# A minibinder against a Filimonas response regulator receiver domain

The starting design was a 77-residue minibinder that laid its third and fourth helices against a response regulator receiver domain-containing protein from Filimonas.

Target sequence: MLEKPYRLGIIDDDQVYQLILKKTFERTQPGKSVLQFFNGEEAIDFFKSCTIPVHELPDVLLVDINMPYMNGWQFLEALELLSFAHEYNPDIHIISSSPANEDIALAHQYRRVTSYIVKPITKDKLASIIAKA

Starting binder: PLNIKSGKDLTKEDIDEILKSIENGSDDLIKALEKVVDPQKKAYIDGIYGFREDVVAGKNKKENLHLIRLSLLKIKQ

Folding the sequences together gives this model.
Amino acid sequence: MLEKPYRLGIIDDDQVYQLILKKTFERTQPGKSVLQFFNGEEAIDFFKSCTIPVHELPDVLLVDINMPYMNGWQFLEALELLSFAHEYNPDIHIISSSPANEDIALAHQYRRVTSYIVKPITKDKLASIIAKA
Amino acid sequence: PLNIKSGKDLTKEDIDEILKSIENGSDDLIKALEKVVDPQKKAYIDGIYGFREDVVAGKNKKENLHLIRLSLLKIKQ
């Protein structure tokens, strides 16, 4: 049986942060890959057209709020409209530079959102959310 | 020694000196930086220590030095 290739998906338009996160993940999760998207539209287009079986998609998604065009909230809404949305139930963590209580409260109104994390995520927090998934 | 009071005060010359010291096997400058980095940016220090381990081991040295530089720029930002 082939091992799952992706444990983590990251949707974030900050290319430097994405690279740092990818390398941090790879150091702590050897043999695992990260699926990366640099805006919400890119991510949704991939999920709509992907040939990857649903059970091989990431168990954990880190979703940035502040992205141009399709922001993180819009991405979450679009994810619910996928044809396989009822089969795909990843742990979703919002990541944001904003500690604002209204953004935290809004995140918790999304049933599928597990937590809200203020950037940058620590190595230990990242490992923790991967282990719980 | 770093003569700064905050991670935001890092100069390009400070970053170059930190990278050079890491290549020489020293973490004295990283430790000094850690004492003055903003709390919400300390996660970048954790990453730097990880990338430094690979530099010292001679593993993907160029890539890991680049990742350290990028992390220092995030701290300076």

On binder helix 3, Ala43 rested on target Pro120 and Thr122, Tyr44 on target Tyr17, Ile20 and Pro120, and Phe51 on target Lys23 and Arg27. Binder Glu53, Asp54 and the Gly50 backbone also held that arginine. From helix 4, Leu67 and Leu70 covered target Leu19 and Val16, flanked by salt bridges from Glu63 to target Lys23 and from Lys74 to target Asp14.

All structures and binding effects were computed, and none was tested by experiment.

## Step 1: p.Gln40Arg/p.Ala43Gly

This pair of binder swaps was predicted to be advantageous and became the running best. Arg40, like the glutamine, only grazed the target. Gly43 eased away from target Pro120 and Thr122, while binder Asp46 gained packing and a backbone hydrogen bond at target Lys123. Removing the methyl group may have let the helix settle, though this step alone could not apportion credit.

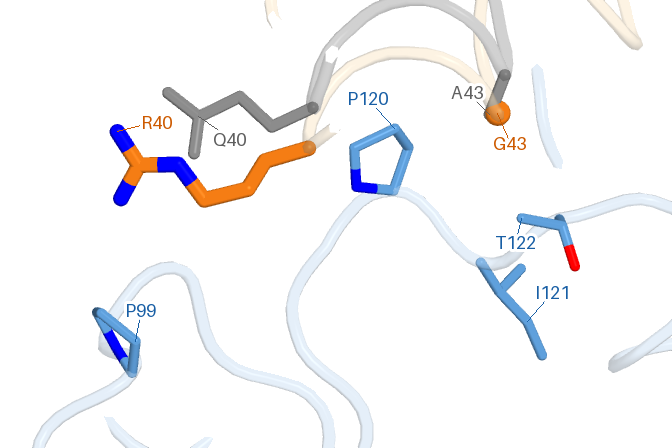
The p.Gln40Arg/p.Ala43Gly swaps, with old side chains in gray, new in orange, and target Pro99, Pro120, Ile121 and Thr122 in blue. In every panel, a dashed line is a polar contact in that particular model; the text follows the consensus of the predictions, so the two can differ.

## Step 2: p.His66Tyr

The p.His66Tyr swap brought a predicted gain and was kept. On helix 4, histidine had found no lasting partner, whereas tyrosine brushed target Leu19. The larger ring may have sheltered that leucine, but so light a contact offered only a partial explanation.

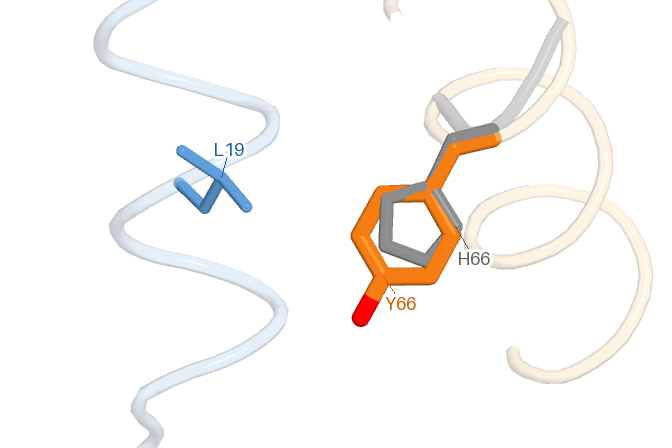
The p.His66Tyr swap beside target Leu19.

## Step 3: p.Lys74Leu

With p.Lys74Leu, the binder was predicted to bind far more weakly, so lysine stayed. Leucine still met target Val16 but gave up the Asp14 salt bridge and Tyr17 packing, and binder Tyr44 lost target Ile20. Hydrophobic bulk apparently could not replace a long chain with a charged tip.

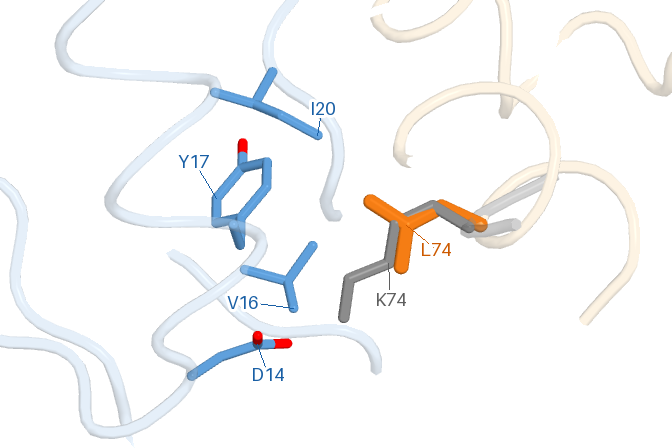
The p.Lys74Leu swap with target Asp14, Val16, Tyr17 and Ile20.

## Step 4: p.Asp46Glu/p.Ser71Val

A large predicted loss followed p.Asp46Glu/p.Ser71Val, and both were dropped. Glu46 kept the hydrogen bond to target Lys123, and Val71 pressed more fully on target Ile20. Farther away, however, binder Gly50 and Asp54 lost their bonds to target Arg27, and Asp54 replaced binder Glu63 as the partner of target Lys23. Either larger side chain could have shifted the binder.

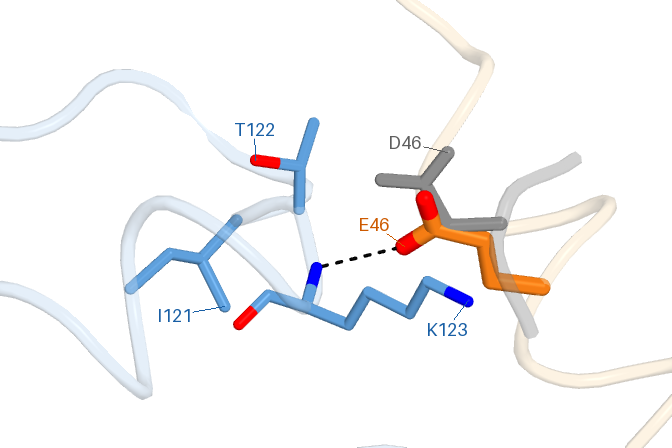
The p.Asp46Glu swap near target Ile121, Thr122 and Lys123.

## Step 5: p.Tyr44Trp/p.Phe51Leu

Together, p.Tyr44Trp/p.Phe51Leu were predicted to be severely damaging and were discarded. Tryptophan retained the tyrosine's partners, but Leu51 reached only target Lys23, where phenylalanine had also covered Ile20 and Arg27. Despite new packing elsewhere, the polar contacts rearranged as in step 4. Loss of the phenyl ring was a plausible cause, although the tryptophan could not be excluded.

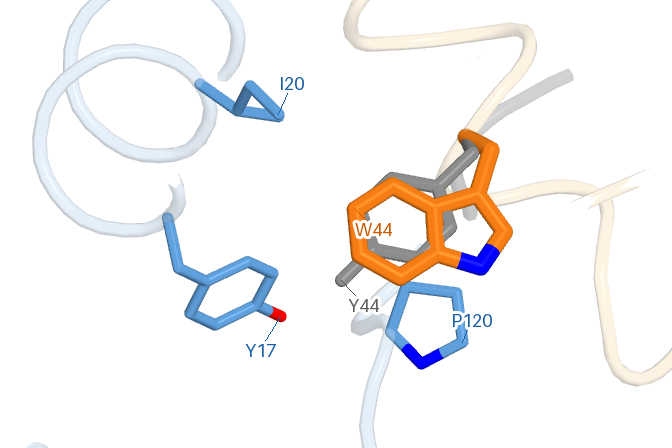
The p.Tyr44Trp swap against target Tyr17, Ile20 and Pro120.

## Step 6: p.Gly47Ala

The p.Gly47Ala variant was predicted to bind more tightly and became the running best. Glycine had skimmed target Thr24; alanine also reached lightly toward Ile20, and binder Phe51 gained packing on target Thr24. The methyl group may have filled a small gap while steadying helix 3, since alanine favors helices more than glycine does.

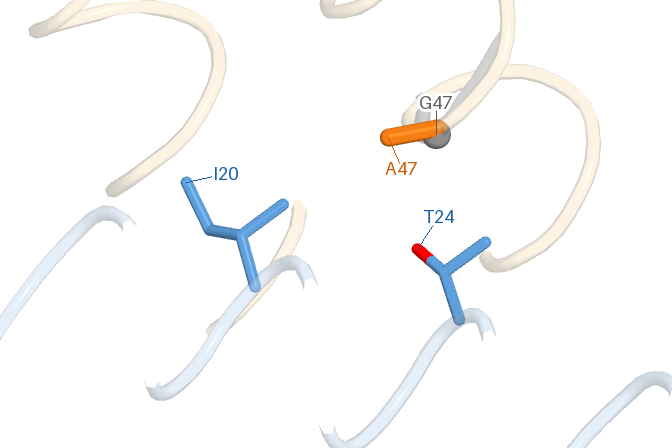
The p.Gly47Ala swap near target Ile20 and Thr24.

## Step 7: p.Glu63Asp

The p.Glu63Asp swap was predicted to be tolerated, with no clear change, and was not adopted. The shorter acid lost its salt bridge to target Lys23, and binder Phe51 slipped off target Thr24. Neither contact seemed essential; exposed salt bridges often contribute little because water competes for both charges.

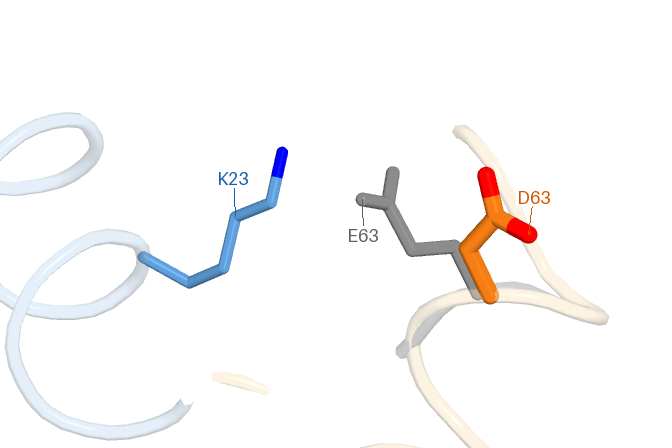
The p.Glu63Asp swap with target Lys23.

## Step 8: p.Gly43Ala

Restoring alanine through p.Gly43Ala gave a predicted loss, so glycine remained. Packing on target Pro120 and Thr122 returned, but binder Asp46 lost its hold on target Lys123. This mirrored step 1 and isolated a benefit of Gly43, probably the room it left for the helix to approach the target backbone.

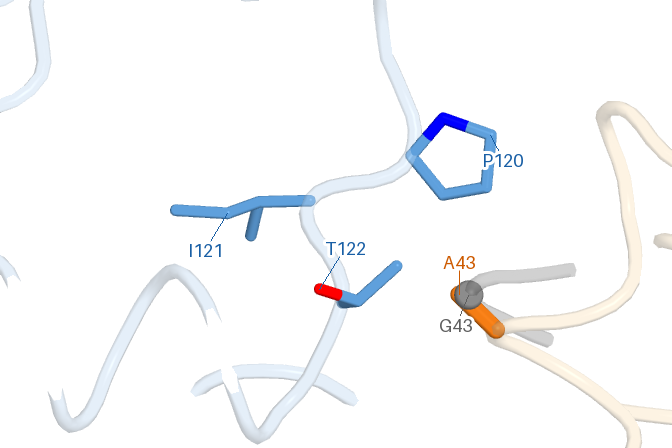
The p.Gly43Ala swap facing target Pro120, Ile121 and Thr122.

## Step 9: p.Arg40Met

Predicted binding was essentially unchanged by p.Arg40Met, and the running best kept arginine. At this binder loop position, methionine exchanged glancing contacts with target Pro99, Lys119 and Pro120 for packing on Val118. The positive charge thus appeared dispensable.

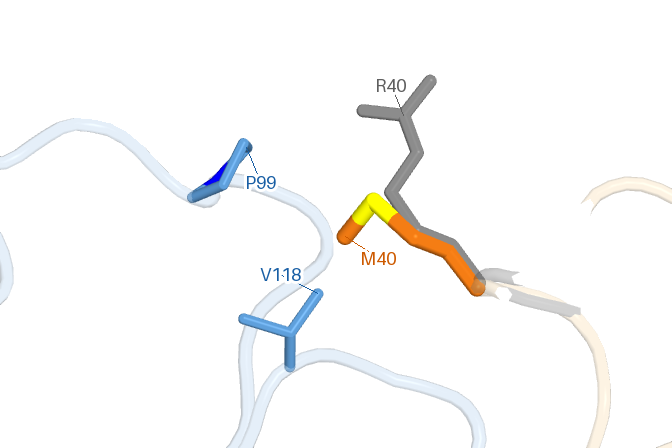
The p.Arg40Met swap near target Pro99 and Val118.

## Step 10: p.Lys74Ala

The p.Lys74Ala swap was predicted to be highly damaging and was rejected. Alanine held none of the lysine's contacts with target Asp14, Val16 and Tyr17, and binder Leu70 lost target Ile20. Alongside step 3, this suggested that the site needed lysine's charge, its reach, or both.

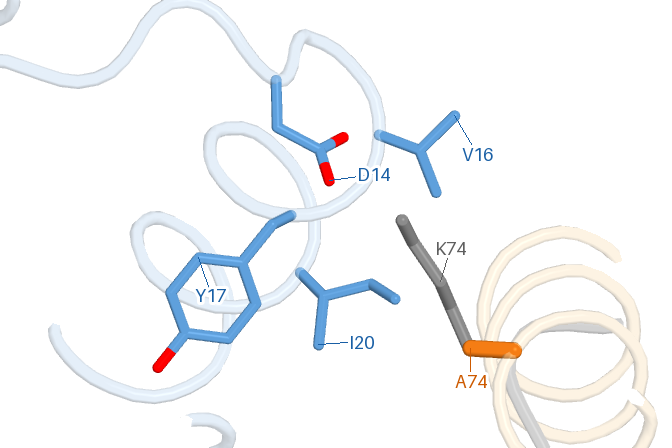
The p.Lys74Ala swap with target Asp14, Val16, Tyr17 and Ile20.

## Step 11: p.Tyr44Asn

The binder carrying p.Tyr44Asn was predicted to bind more weakly and was set aside. Asparagine kept target Pro120 but lost Tyr17 and Ile20. A short polar amide presumably could not span the hydrophobic surface between the target's helix and loop.

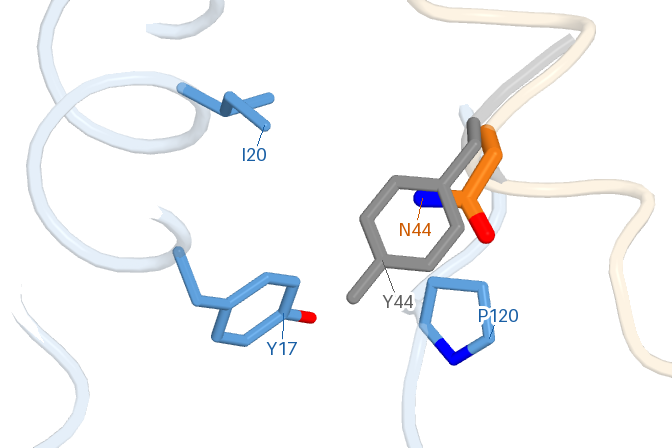
The p.Tyr44Asn swap beside target Tyr17, Ile20 and Pro120.

## Step 12: p.Phe51Leu/p.Leu67Glu

The p.Phe51Leu/p.Leu67Glu pair produced a large predicted loss and was not retained. Phe51 had covered target Ile20, Lys23 and Thr24, and Leu67 target Leu19 and Lys23. The variant could not be placed reliably, leaving its contacts unknown. Removing a ring and setting a charge beside target Leu19 could each have undermined the hydrophobic center.

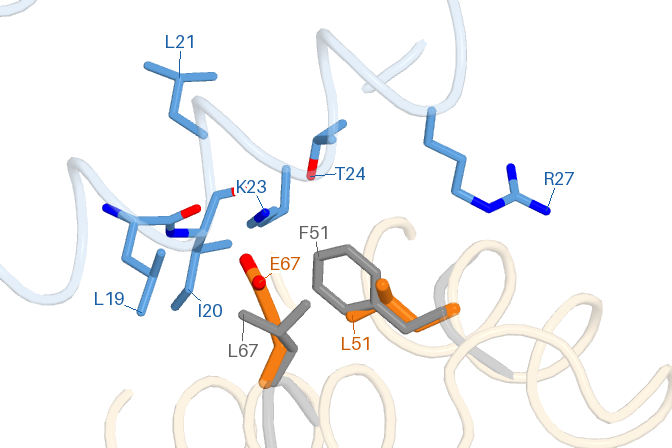
The p.Phe51Leu/p.Leu67Glu variant laid onto the earlier design's pose, near target Leu19, Ile20, Lys23, Thr24 and Arg27.

## Step 13: p.Tyr44Lys

With p.Tyr44Lys, predicted binding was much weaker, and tyrosine stayed. No trustworthy arrangement of the complex emerged. A flexible, charged chain was probably a poor substitute for the ring that had nestled among target Tyr17, Ile20 and Pro120.

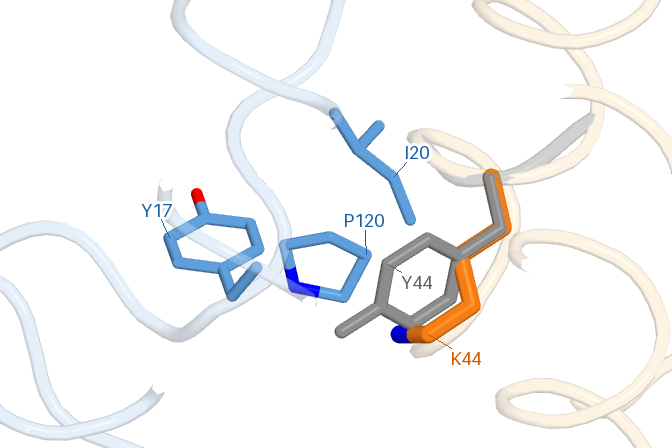
The p.Tyr44Lys variant superimposed on the earlier design's pose, with target Tyr17, Ile20 and Pro120.

## Step 14: p.Phe51Tyr

Adding a hydroxyl through p.Phe51Tyr was predicted to be severely damaging, so phenylalanine remained. Firm packing on target Ile20, Lys23 and Thr24 gave way to faint contacts with Ile20, Thr24 and Arg27, and binder Asp46 released target Lys123. The hydroxyl may have lacked room or a hydrogen-bonding partner, displacing helix 3.

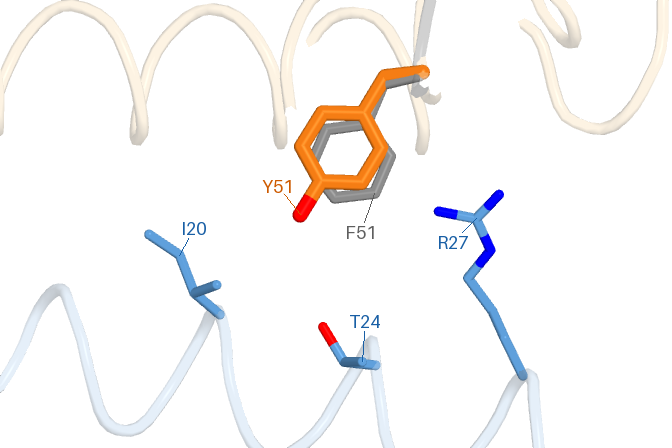
The p.Phe51Tyr swap, with the old binder laid onto the new pose, near target Ile20, Thr24 and Arg27.

## Step 15: p.Tyr49Ile

A predicted loss came with p.Tyr49Ile, which was dropped. Neither residue steadily touched the target. Binder Phe51 lost target Thr24, but that had been tolerated in step 7, so the contacts did not explain the result. The β-branched isoleucine may have suited helix 3 less well.

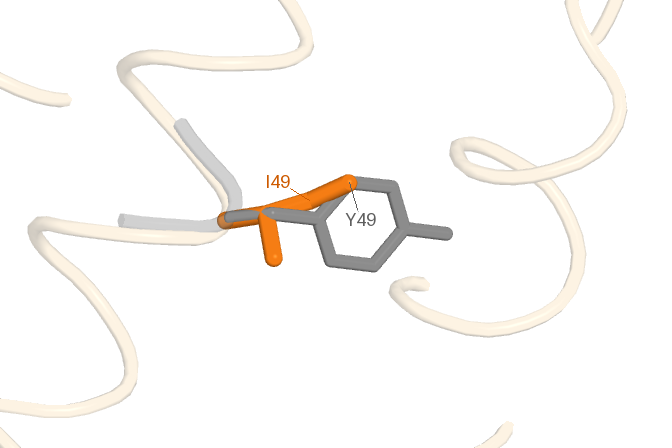
The p.Tyr49Ile swap, with no target residue close enough to be drawn.

## Step 16: p.Leu67Met

The p.Leu67Met swap was predicted to be damaging and left the running best unchanged. Methionine kept target Leu19 and Lys23 and added Ile20, but binder Phe51 and Leu70 both lost that isoleucine, and Phe51 also lost target Thr24. The longer chain seemingly gained its contact by crowding out its neighbors.

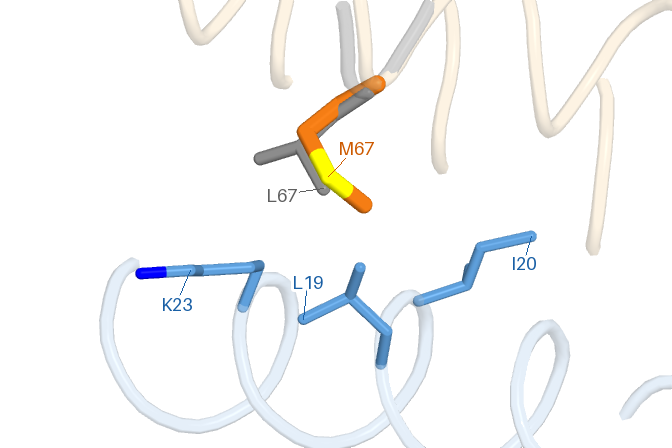
The p.Leu67Met swap against target Leu19, Ile20 and Lys23.

## The final design: p.Gln40Arg/p.Ala43Gly/p.Gly47Ala/p.His66Tyr

The overall best was the design from step 6. Its interface was modeled with confidence, and it was predicted to bind far more tightly than the start.

Final binder: PLNIKSGKDLTKEDIDEILKSIENGSDDLIKALEKVVDPRKKGYIDAIYGFREDVVAGKNKKENLYLIRLSLLKIKQ

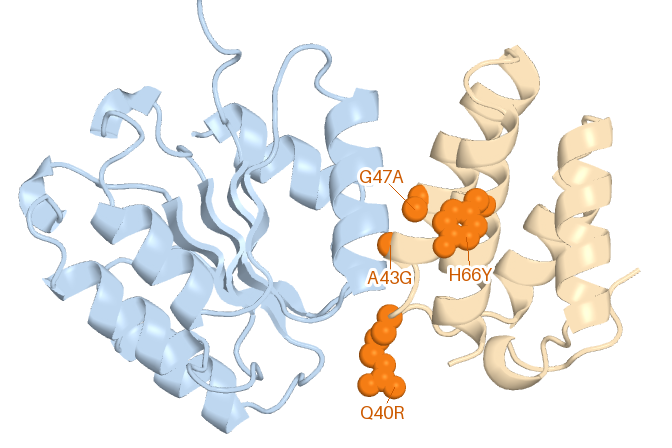
The final complex, with the target pale blue, the binder pale orange and side chains that differ from the start as orange spheres.

## What this target wanted from a binder

The predictions favored a closely fitted hydrophobic center around target Ile20 and its neighbors: an aromatic ring at binder position 44, phenylalanine at 51 and leucine at 67, supported by Leu70, which was never varied. Around it they favored binder Lys74 opposite target Asp14, binder Asp46 at the backbone of target Lys123, and apparently binder Gly50, Glu53 and Asp54 around target Arg27, though these three were not swapped. The binder also benefited from glycine at 43, alanine at 47 and tyrosine at 66, while positions 40 and 63 each accepted an alternative.

The predictions argued against short polar or charged residues at binder position 44, a hydroxyl at 51, a longer chain at 67, isoleucine at 49 and nonpolar replacements at 74. Added packing was disfavored when it came at the cost of the established contacts with target Ile20, Arg27 or Lys123.